# Fitting a minibinder to a DUF861 domain

This site on a gammaproteobacterial DUF861 domain-containing protein posed a mixed chemical problem. Its strands and loops placed aromatic and aliphatic side chains beside charges and backbone groups, so a binder had to cover greasy surface without leaving polar atoms unpaired.

Target: MTQIVKLDPRQADWQSYPTPEEKQISGPVPQRIANLYSDPTQQFHVGFWGSEAGSWKVTYTEHEYCQLLEGLVELEDHQGTIIRITAGEHFVIPAGFQGIWRTLQPCQKVYVIFEPA

Starting 93-residue minibinder: MLFQDLPKEARKKARKKVRKEAKKLLDSGKAKRGPFTFTVEADGNTYDFKKRIRYFPNYHDAPFASTRAAIRINGSSTPIVVSFGVVLDADDQ

Predicted complex (target, then binder):
Amino acid sequence: MTQIVKLDPRQADWQSYPTPEEKQISGPVPQRIANLYSDPTQQFHVGFWGSEAGSWKVTYTEHEYCQLLEGLVELEDHQGTIIRITAGEHFVIPAGFQGIWRTLQPCQKVYVIFEPA
Amino acid sequence: MLFQDLPKEARKKARKKVRKEAKKLLDSGKAKRGPFTFTVEADGNTYDFKKRIRYFPNYHDAPFASTRAAIRINGSSTPIVVSFGVVLDADDQ
């Protein structure tokens, strides 16, 4: 039966985890995630993610739409270009992006992921 | 019904089962397709899961298994379909 999935971070199944050792810059920054929907092919995913303040290296293999719900974040690419994102703003991280994620104030975002086959 | 509507103990047990299977996928280097079934018992109920797992080694900077499962509660003839994800290195809560 196909049903509409309502997204509410206060009713989500959150899991916490530290930043993987090999990606750490400022130490094992606590992150958390709650994936609420995956389509039958498991290529389309929707959920919530957040972190405490800190920074780490990122590599994206999927296209990801995000809206920052709380906090303040910067994304830096390999050329040193910094994009600052404040609560309420929307952004897309395209597949292939490599750089640094900096959480400047503890944050939470909604995400929509498309993973190429 | 969503996965988060299940009792907390049922969710914890289900995540542990998926975590074990995803570890096998990590060791093999391949995404597992096809039925993976398991049973958990919580709060006097039996939950039977039939699902597929897809493993992502770098999903949000963690090894992550996404899961879409058909659930039968106490042998119900009508399964409920839920989606959830499991972080392999998550804290045990």

Nothing here was made or assayed; both structures and outcomes were computed. Every replacement was in the binder, and each round began from the best design so far.

## Round 1: Y to I at position 59, D to L at position 91

Loop residue Y59 lay against target I33, H45, Y111 and I113, hydrogen-bonding to N35 and Y111. Binder D91, also in a loop, paired backbones with target S16. The replacements were predicted to destabilize the complex severely. No reliable pose emerged, but isoleucine plausibly lacked tyrosine's reach and hydroxyl.

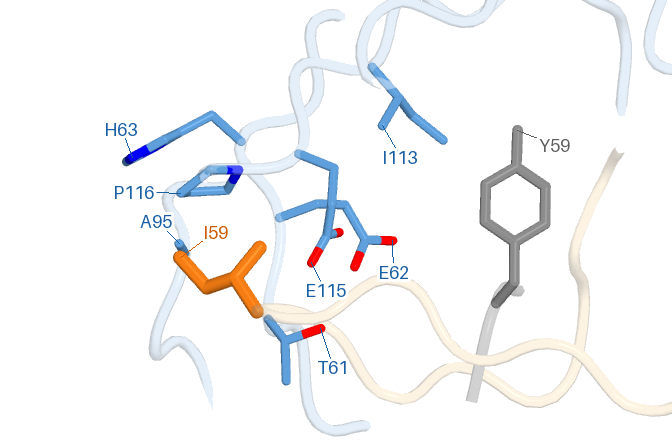
Y to I at position 59, overlaid on the earlier pose, with the old side chain gray, the new orange, and target residues including E62 and I113 blue. Dashes in these pictures mark polar contacts in a single prediction; only those that persist from model to model count as bonds in the text.

## Round 2: R to Y at position 54, F to L at position 64

R54 in strand 2 hydrogen-bonded to the target's Q42 backbone, while F64 in strand 3 covered target I33 and N35. This variant was a much poorer predicted binder. It could not be placed confidently; losing either arginine's donors or the ring might have been responsible.

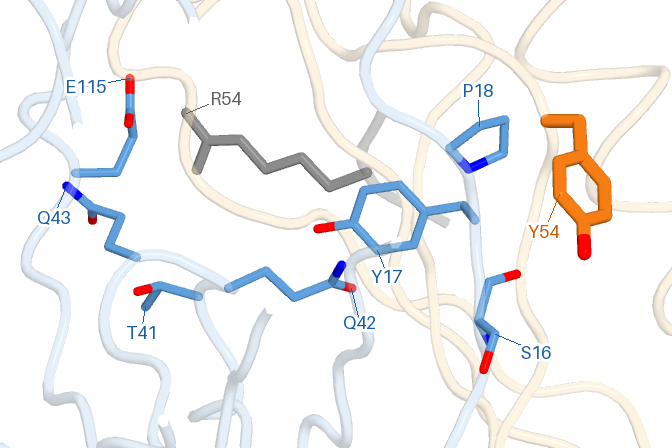
R to Y at position 54, overlaid on the earlier pose near target Q42.

## Round 3: D to L at position 61, F to N at position 84

Loop residue D61 formed a salt bridge with target K23 and a hydrogen bond with W56. F84, in binder strand 4, grazed target N35. Binding was predicted to weaken sharply, with no dependable pose. Leucine could make neither polar interaction, and removing phenylalanine may have disturbed the binder's fold.

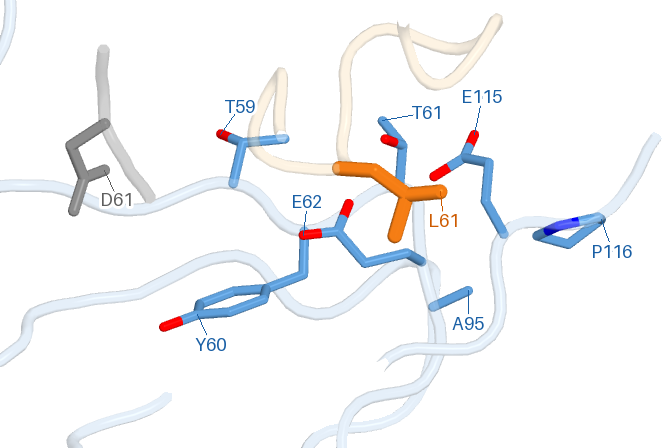
D to L at position 61, overlaid on the earlier pose near target T59 and E62.

## Round 4: I to Q at position 53, V to W at position 87, D to F at position 91

I53 brushed target Q42, V87 in strand 4 rested on target Q15 and Y17, and D91 held target S16. The combination was predicted to diminish binding greatly. The pose was uncertain, so crowding by tryptophan remained only a guess.

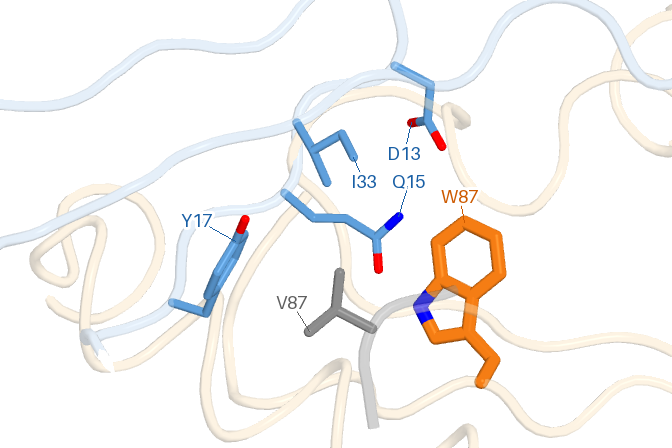
V to W at position 87, overlaid on the earlier pose near target Q15 and Y17.

## Round 5: R to P at position 52, D to E at position 91

R52 skimmed target P40 and Q42, and D91 paired with target S16. The result was a far poorer predicted binder without a trustworthy pose. Proline, which lacks a backbone NH, may have disrupted binder strand 2.

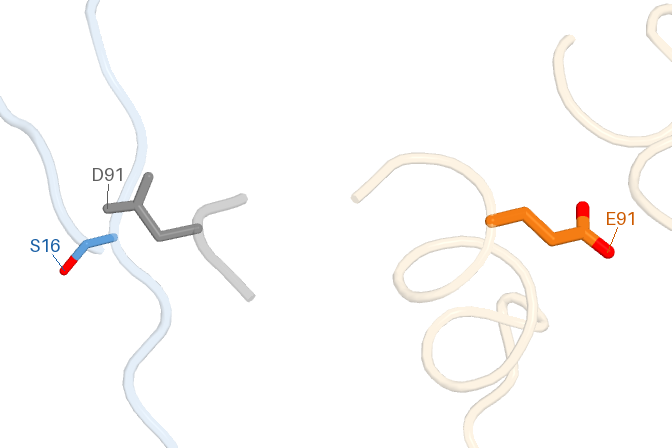
D to E at position 91, overlaid on the earlier pose near target S16.

## Round 6: Y to I at position 59, R to G at position 68, D to S at position 91

Y59 occupied the patch around target Y111, and D91 met target S16. R68 in strand 3 touched target P40 and hydrogen-bonded to the S38 backbone. These replacements were predicted to weaken binding. S91 kept its backbone bond, but I59 and G68 hardly reached the target, suggesting that their shorter side chains cost useful contact.

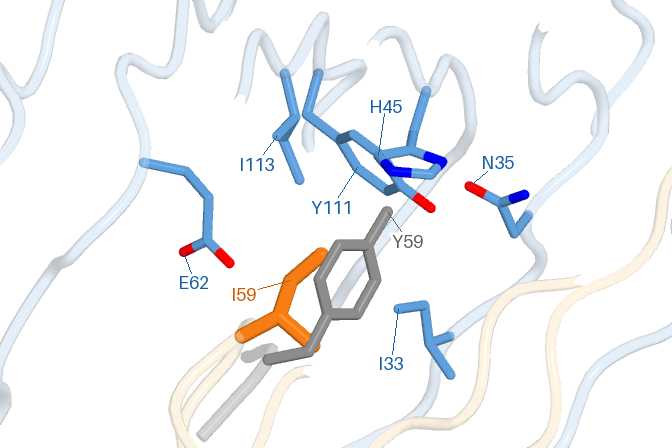
Y to I at position 59, with target I33, H45, Y111 and I113.

## Round 7: R to K at position 15, N to D at position 58, D to Y at position 91

Helix residue R15 formed a salt bridge with target D13 and touched Q15. Binder loop residue N58 hydrogen-bonded to target K23, and D91 to target S16. The trio was predicted to stabilize the complex greatly and replaced the start as the best design so far.

K15 kept the salt bridge, D58 gained one with target K23, and Y91 retained the backbone bond while spreading onto target Y17 and P18. Charge pairing or ring packing may have helped, but neither was isolated.

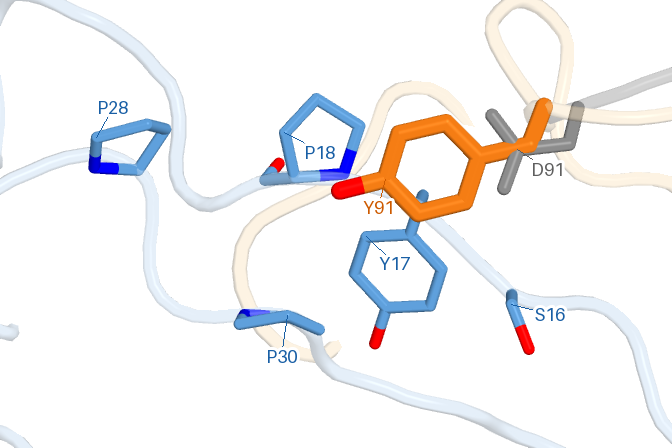
D to Y at position 91, with target S16, Y17 and P18.

## Round 8: K to R at position 15, L to R at position 26

K15 paired with target D13, while L26, along the same helix, had no persistent target contact. This was a better predicted binder, and both replacements were kept. R15 held the salt bridge and regained packing on target Q15, perhaps through its broader guanidinium group. R26 stayed off the interface, though an indirect contribution was possible.

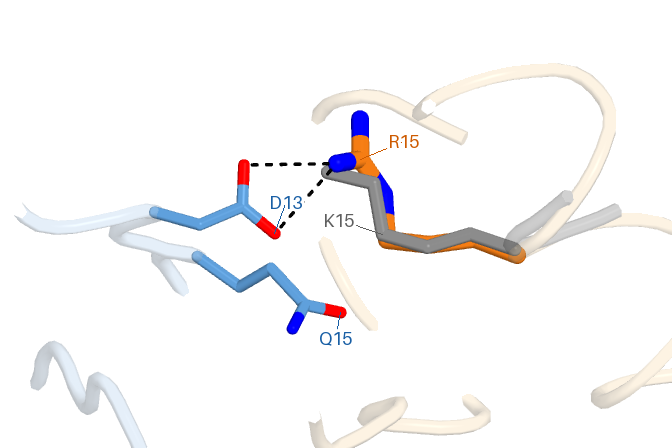
K to R at position 15, with target D13 and Q15.

## Round 9: F to K at position 3, G to N at position 85

Loop residue F3 leaned on target D13, and the backbone of G85 in strand 4 hydrogen-bonded to target Q15. Predicted binding diminished steeply, leaving no credible pose. Position 85 may have lacked room for a side chain, or the missing ring may have mattered.

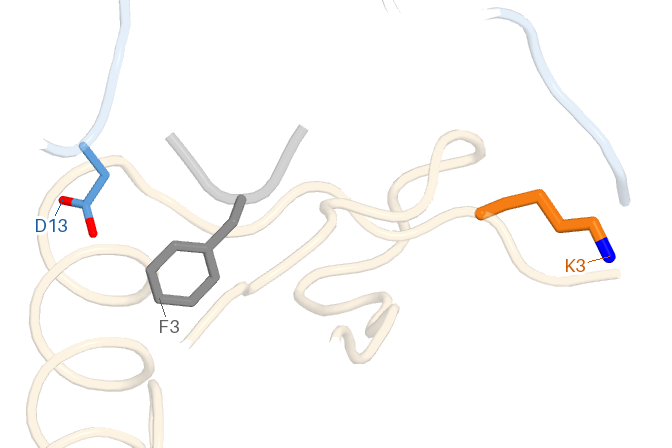
F to K at position 3, overlaid on the earlier pose near target D13.

## Round 10: K to A at position 51, D to N at position 89

K51 in strand 2 made no lasting target contact, and loop residue D89 only brushed target Y17 and P18. The pair was predicted to strengthen binding and was carried forward. Neither new residue added contacts, and small shifts elsewhere did not clearly explain the gain.

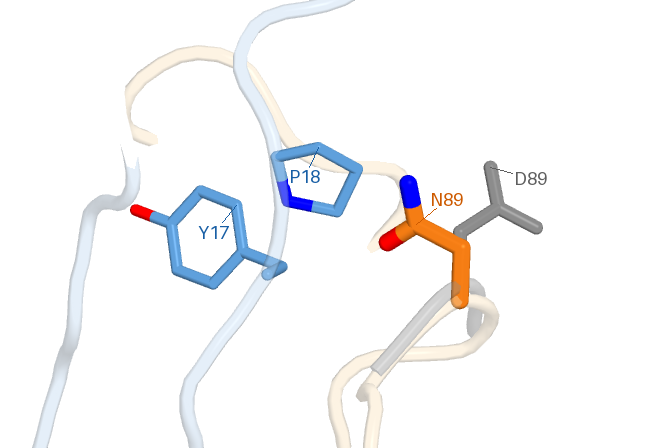
D to N at position 89, with target Y17 and P18.

## Round 11: D to W at position 61, A to Y at position 90

D61 now engaged target P20 and Q31 as well as K23 and W56, while loop residue A90 grazed target Q15 through Y17. The replacements were predicted to destabilize the complex badly. No confident placement emerged. As in round 3, losing a well-partnered carboxylate was a plausible cause.

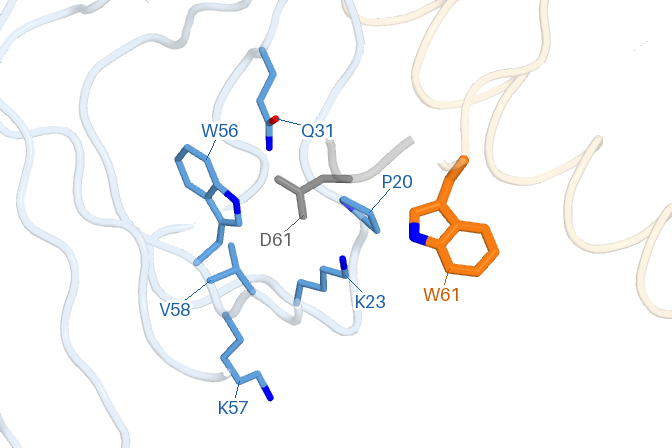
D to W at position 61, overlaid on the earlier pose near target K23 and W56.

## Round 12: H to F at position 60, R to K at position 68

Loop residue H60 nestled against target I33, W49 and Y111 and hydrogen-bonded to E64 and Y17. Binder R68 contacted target S38 through P40. Binding was predicted to weaken drastically. F60 retained only target I33, and K68 lost steady contact. Histidine's polar ring probably suited the acidic neighbor better, although lysine could have shared the blame.

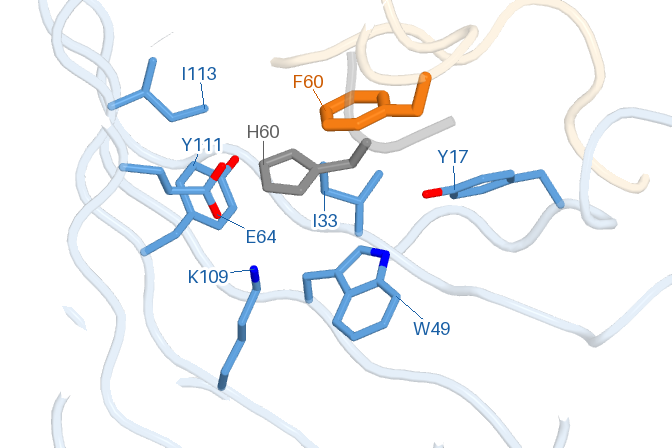
H to F at position 60, with target I33, W49, E64 and Y111.

## Round 13: S to D at position 66, R to Y at position 68

In strand 3, S66 hydrogen-bonded to target Q42, and R68 to the target's S38 backbone. Predicted binding was essentially unchanged, and the pair was not kept. D66 added a hydrogen bond to target S38, while Y68 covered target D39, P40 and Q42. These gains may have offset arginine's lost bond and reduced packing by binder F3 and Q4.

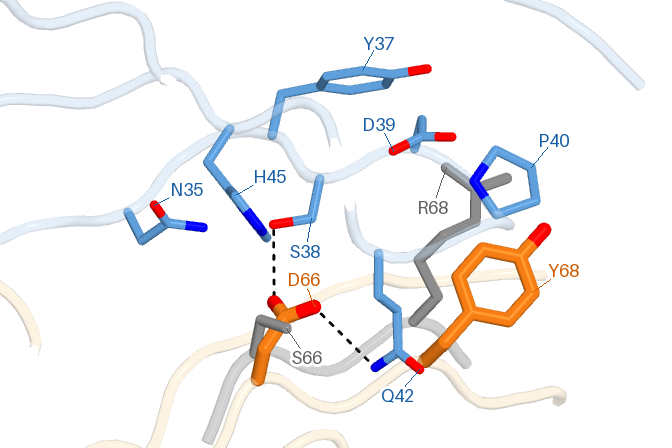
R to Y at position 68 and S to D at position 66, with target S38, P40 and Q42.

## Round 14: R to M at position 54, S to E at position 66, F to Y at position 84

R54 hydrogen-bonded to the target backbone at Q42 and P116, S66 bonded to target Q42, and F84 skimmed target N35. The variant was a poorer predicted binder. E66 added contacts with target S38 and H45, but M54 merely rested on target Q42 and Y84 had no steady partner. Losing arginine's hydrogen bonds may have outweighed the additions.

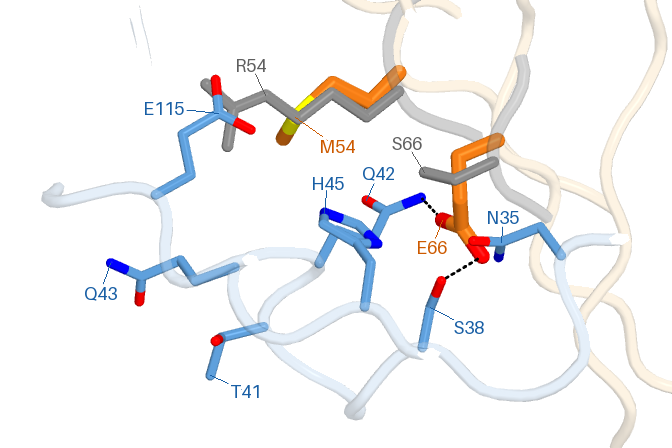
S to E at position 66 and R to M at position 54, with target S38, Q42 and H45.

## Round 15: A to N at position 90, Y to S at position 91

A90 lightly touched target Q15 through Y17, and Y91 lay along target S16 through P18. The replacements were predicted to diminish binding. Both new residues made only glancing contact. Serine had kept the backbone bond in round 6, so its loss here may have involved N90.

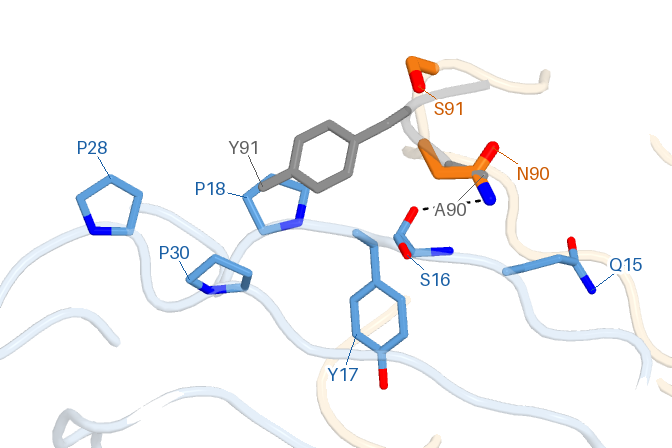
Y to S at position 91 and A to N at position 90, with target S16, Y17 and P18.

## Round 16: F to Y at position 3, R to W at position 15

F3 and R15 both met target D13, through packing and a salt bridge respectively. This was a far poorer predicted binder. W15 touched target D13 and Q15 without pairing charges, Y3 scarcely reached that aspartate, and binder Q4 lost its contacts. The binder's N-terminal region had apparently loosened.

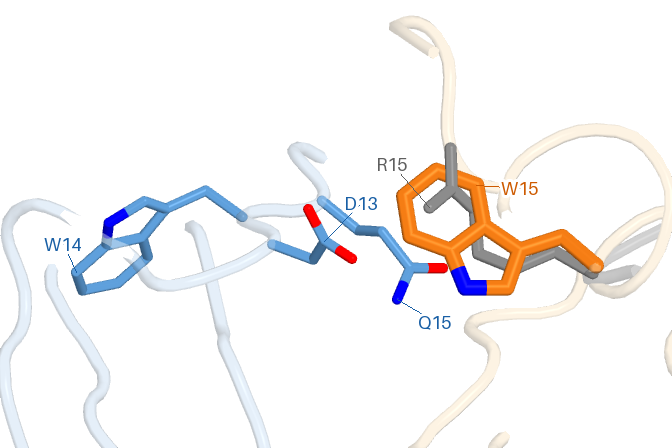
R to W at position 15, with target D13, W14 and Q15.

## Round 17: L to F at position 2, F to R at position 3, R to I at position 68

L2 sat on target V5, F3 on target D13, and R68 along target S38 through P40. A large destabilization of the complex was predicted. Binder F2, R3 and Q4 largely disengaged, while I68 touched target S38 and Q42 without hydrogen bonding. Either region could have accounted for the loss.

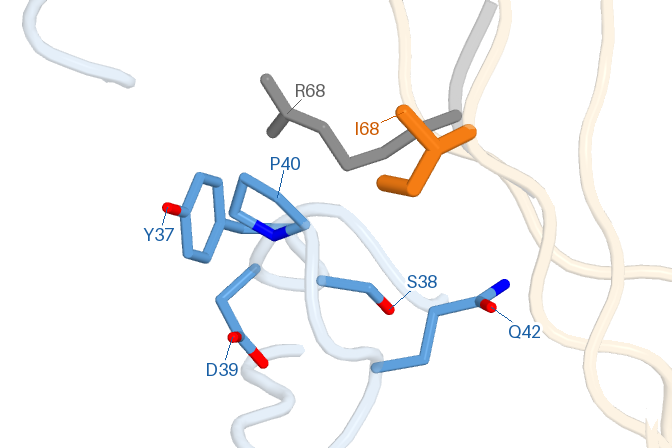
R to I at position 68, with target S38, P40 and Q42.

## Round 18: D to N at position 58, Y to D at position 91

D58 formed a salt bridge with target K23, and Y91 covered target S16 through P18. Restoring the starting residues left predicted binding about the same, so the best design so far stood. N58 hydrogen-bonded to target K23, and D91 kept its backbone bond and touched target Y17. Evidently the salt bridge and ring were dispensable together here, leaving round 7's large gain poorly explained.

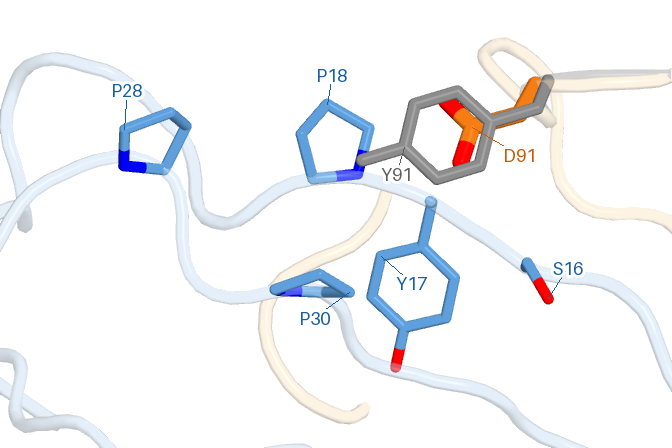
Y to D at position 91, with target S16, Y17 and P18.

## Round 19: R to W at position 68, V to F at position 87

R68 hydrogen-bonded to the target's S38 backbone, and V87 fitted against target Q15 and Y17. The two aromatics were predicted to weaken binding greatly. W68 retained only target P40, while F87 traded target Y17 for I33. Since round 13 had tolerated a ring at position 68, bulk at 87 was a reasonable, unproven suspect.

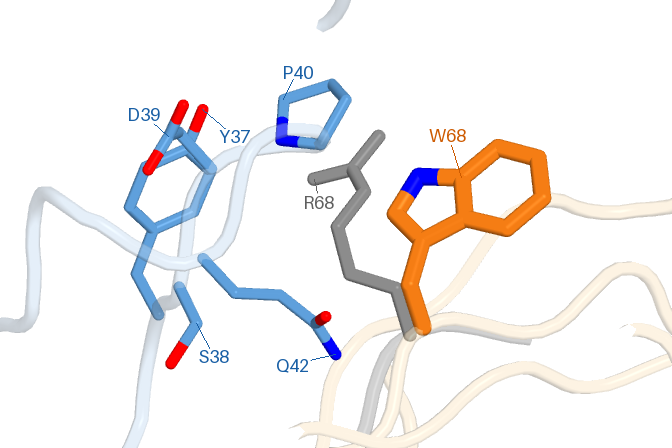
R to W at position 68, with target S38, D39 and P40.

## The resulting design

The overall best came from round 10 and was a far better predicted binder than the start. Its new residues were R26, A51, D58, N89 and Y91.

Final sequence: MLFQDLPKEARKKARKKVRKEAKKLRDSGKAKRGPFTFTVEADGNTYDFKARIRYFPDYHDAPFASTRAAIRINGSSTPIVVSFGVVLNAYDQ

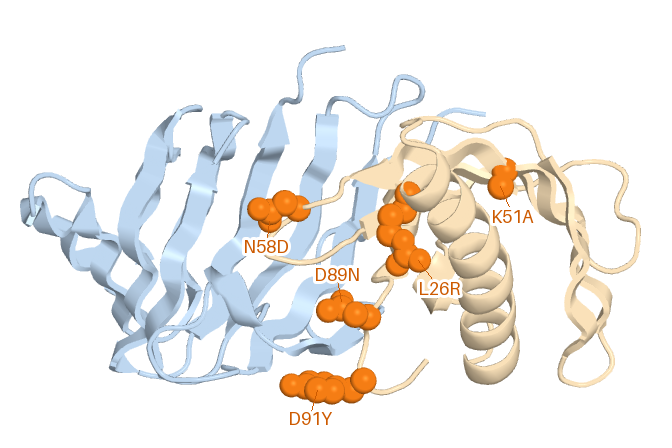
The final complex, with the target pale blue, the binder pale orange, and side chains differing from the start as orange spheres.

## What this target wanted from a binder

The predictions favored a binder loop combining packing with polar bonds: tyrosine at 59 against target I33 and Y111, histidine at 60 beside target W49 and E64, and aspartate at 61 facing target K23 and W56. Because replacements always came in groups, these individual preferences remained inferences.

Around that loop, the favored designs kept arginine at 15 for target D13, arginines at 54 and 68 for backbone hydrogen bonds, hydrophobic side chains at 2, 3 and 64, and compact G85 and V87 beside target Q15. Some latitude existed: binder D66 with Y68 was tolerated, and N58 with D91 matched D58 with Y91, both preserving backbone pairing to target S16.

The predictions argued against combinations that made binder positions 60 or 61 nonpolar, shortened 59, enlarged 85 or 87, put proline in strand 2, or detached the N-terminal loop.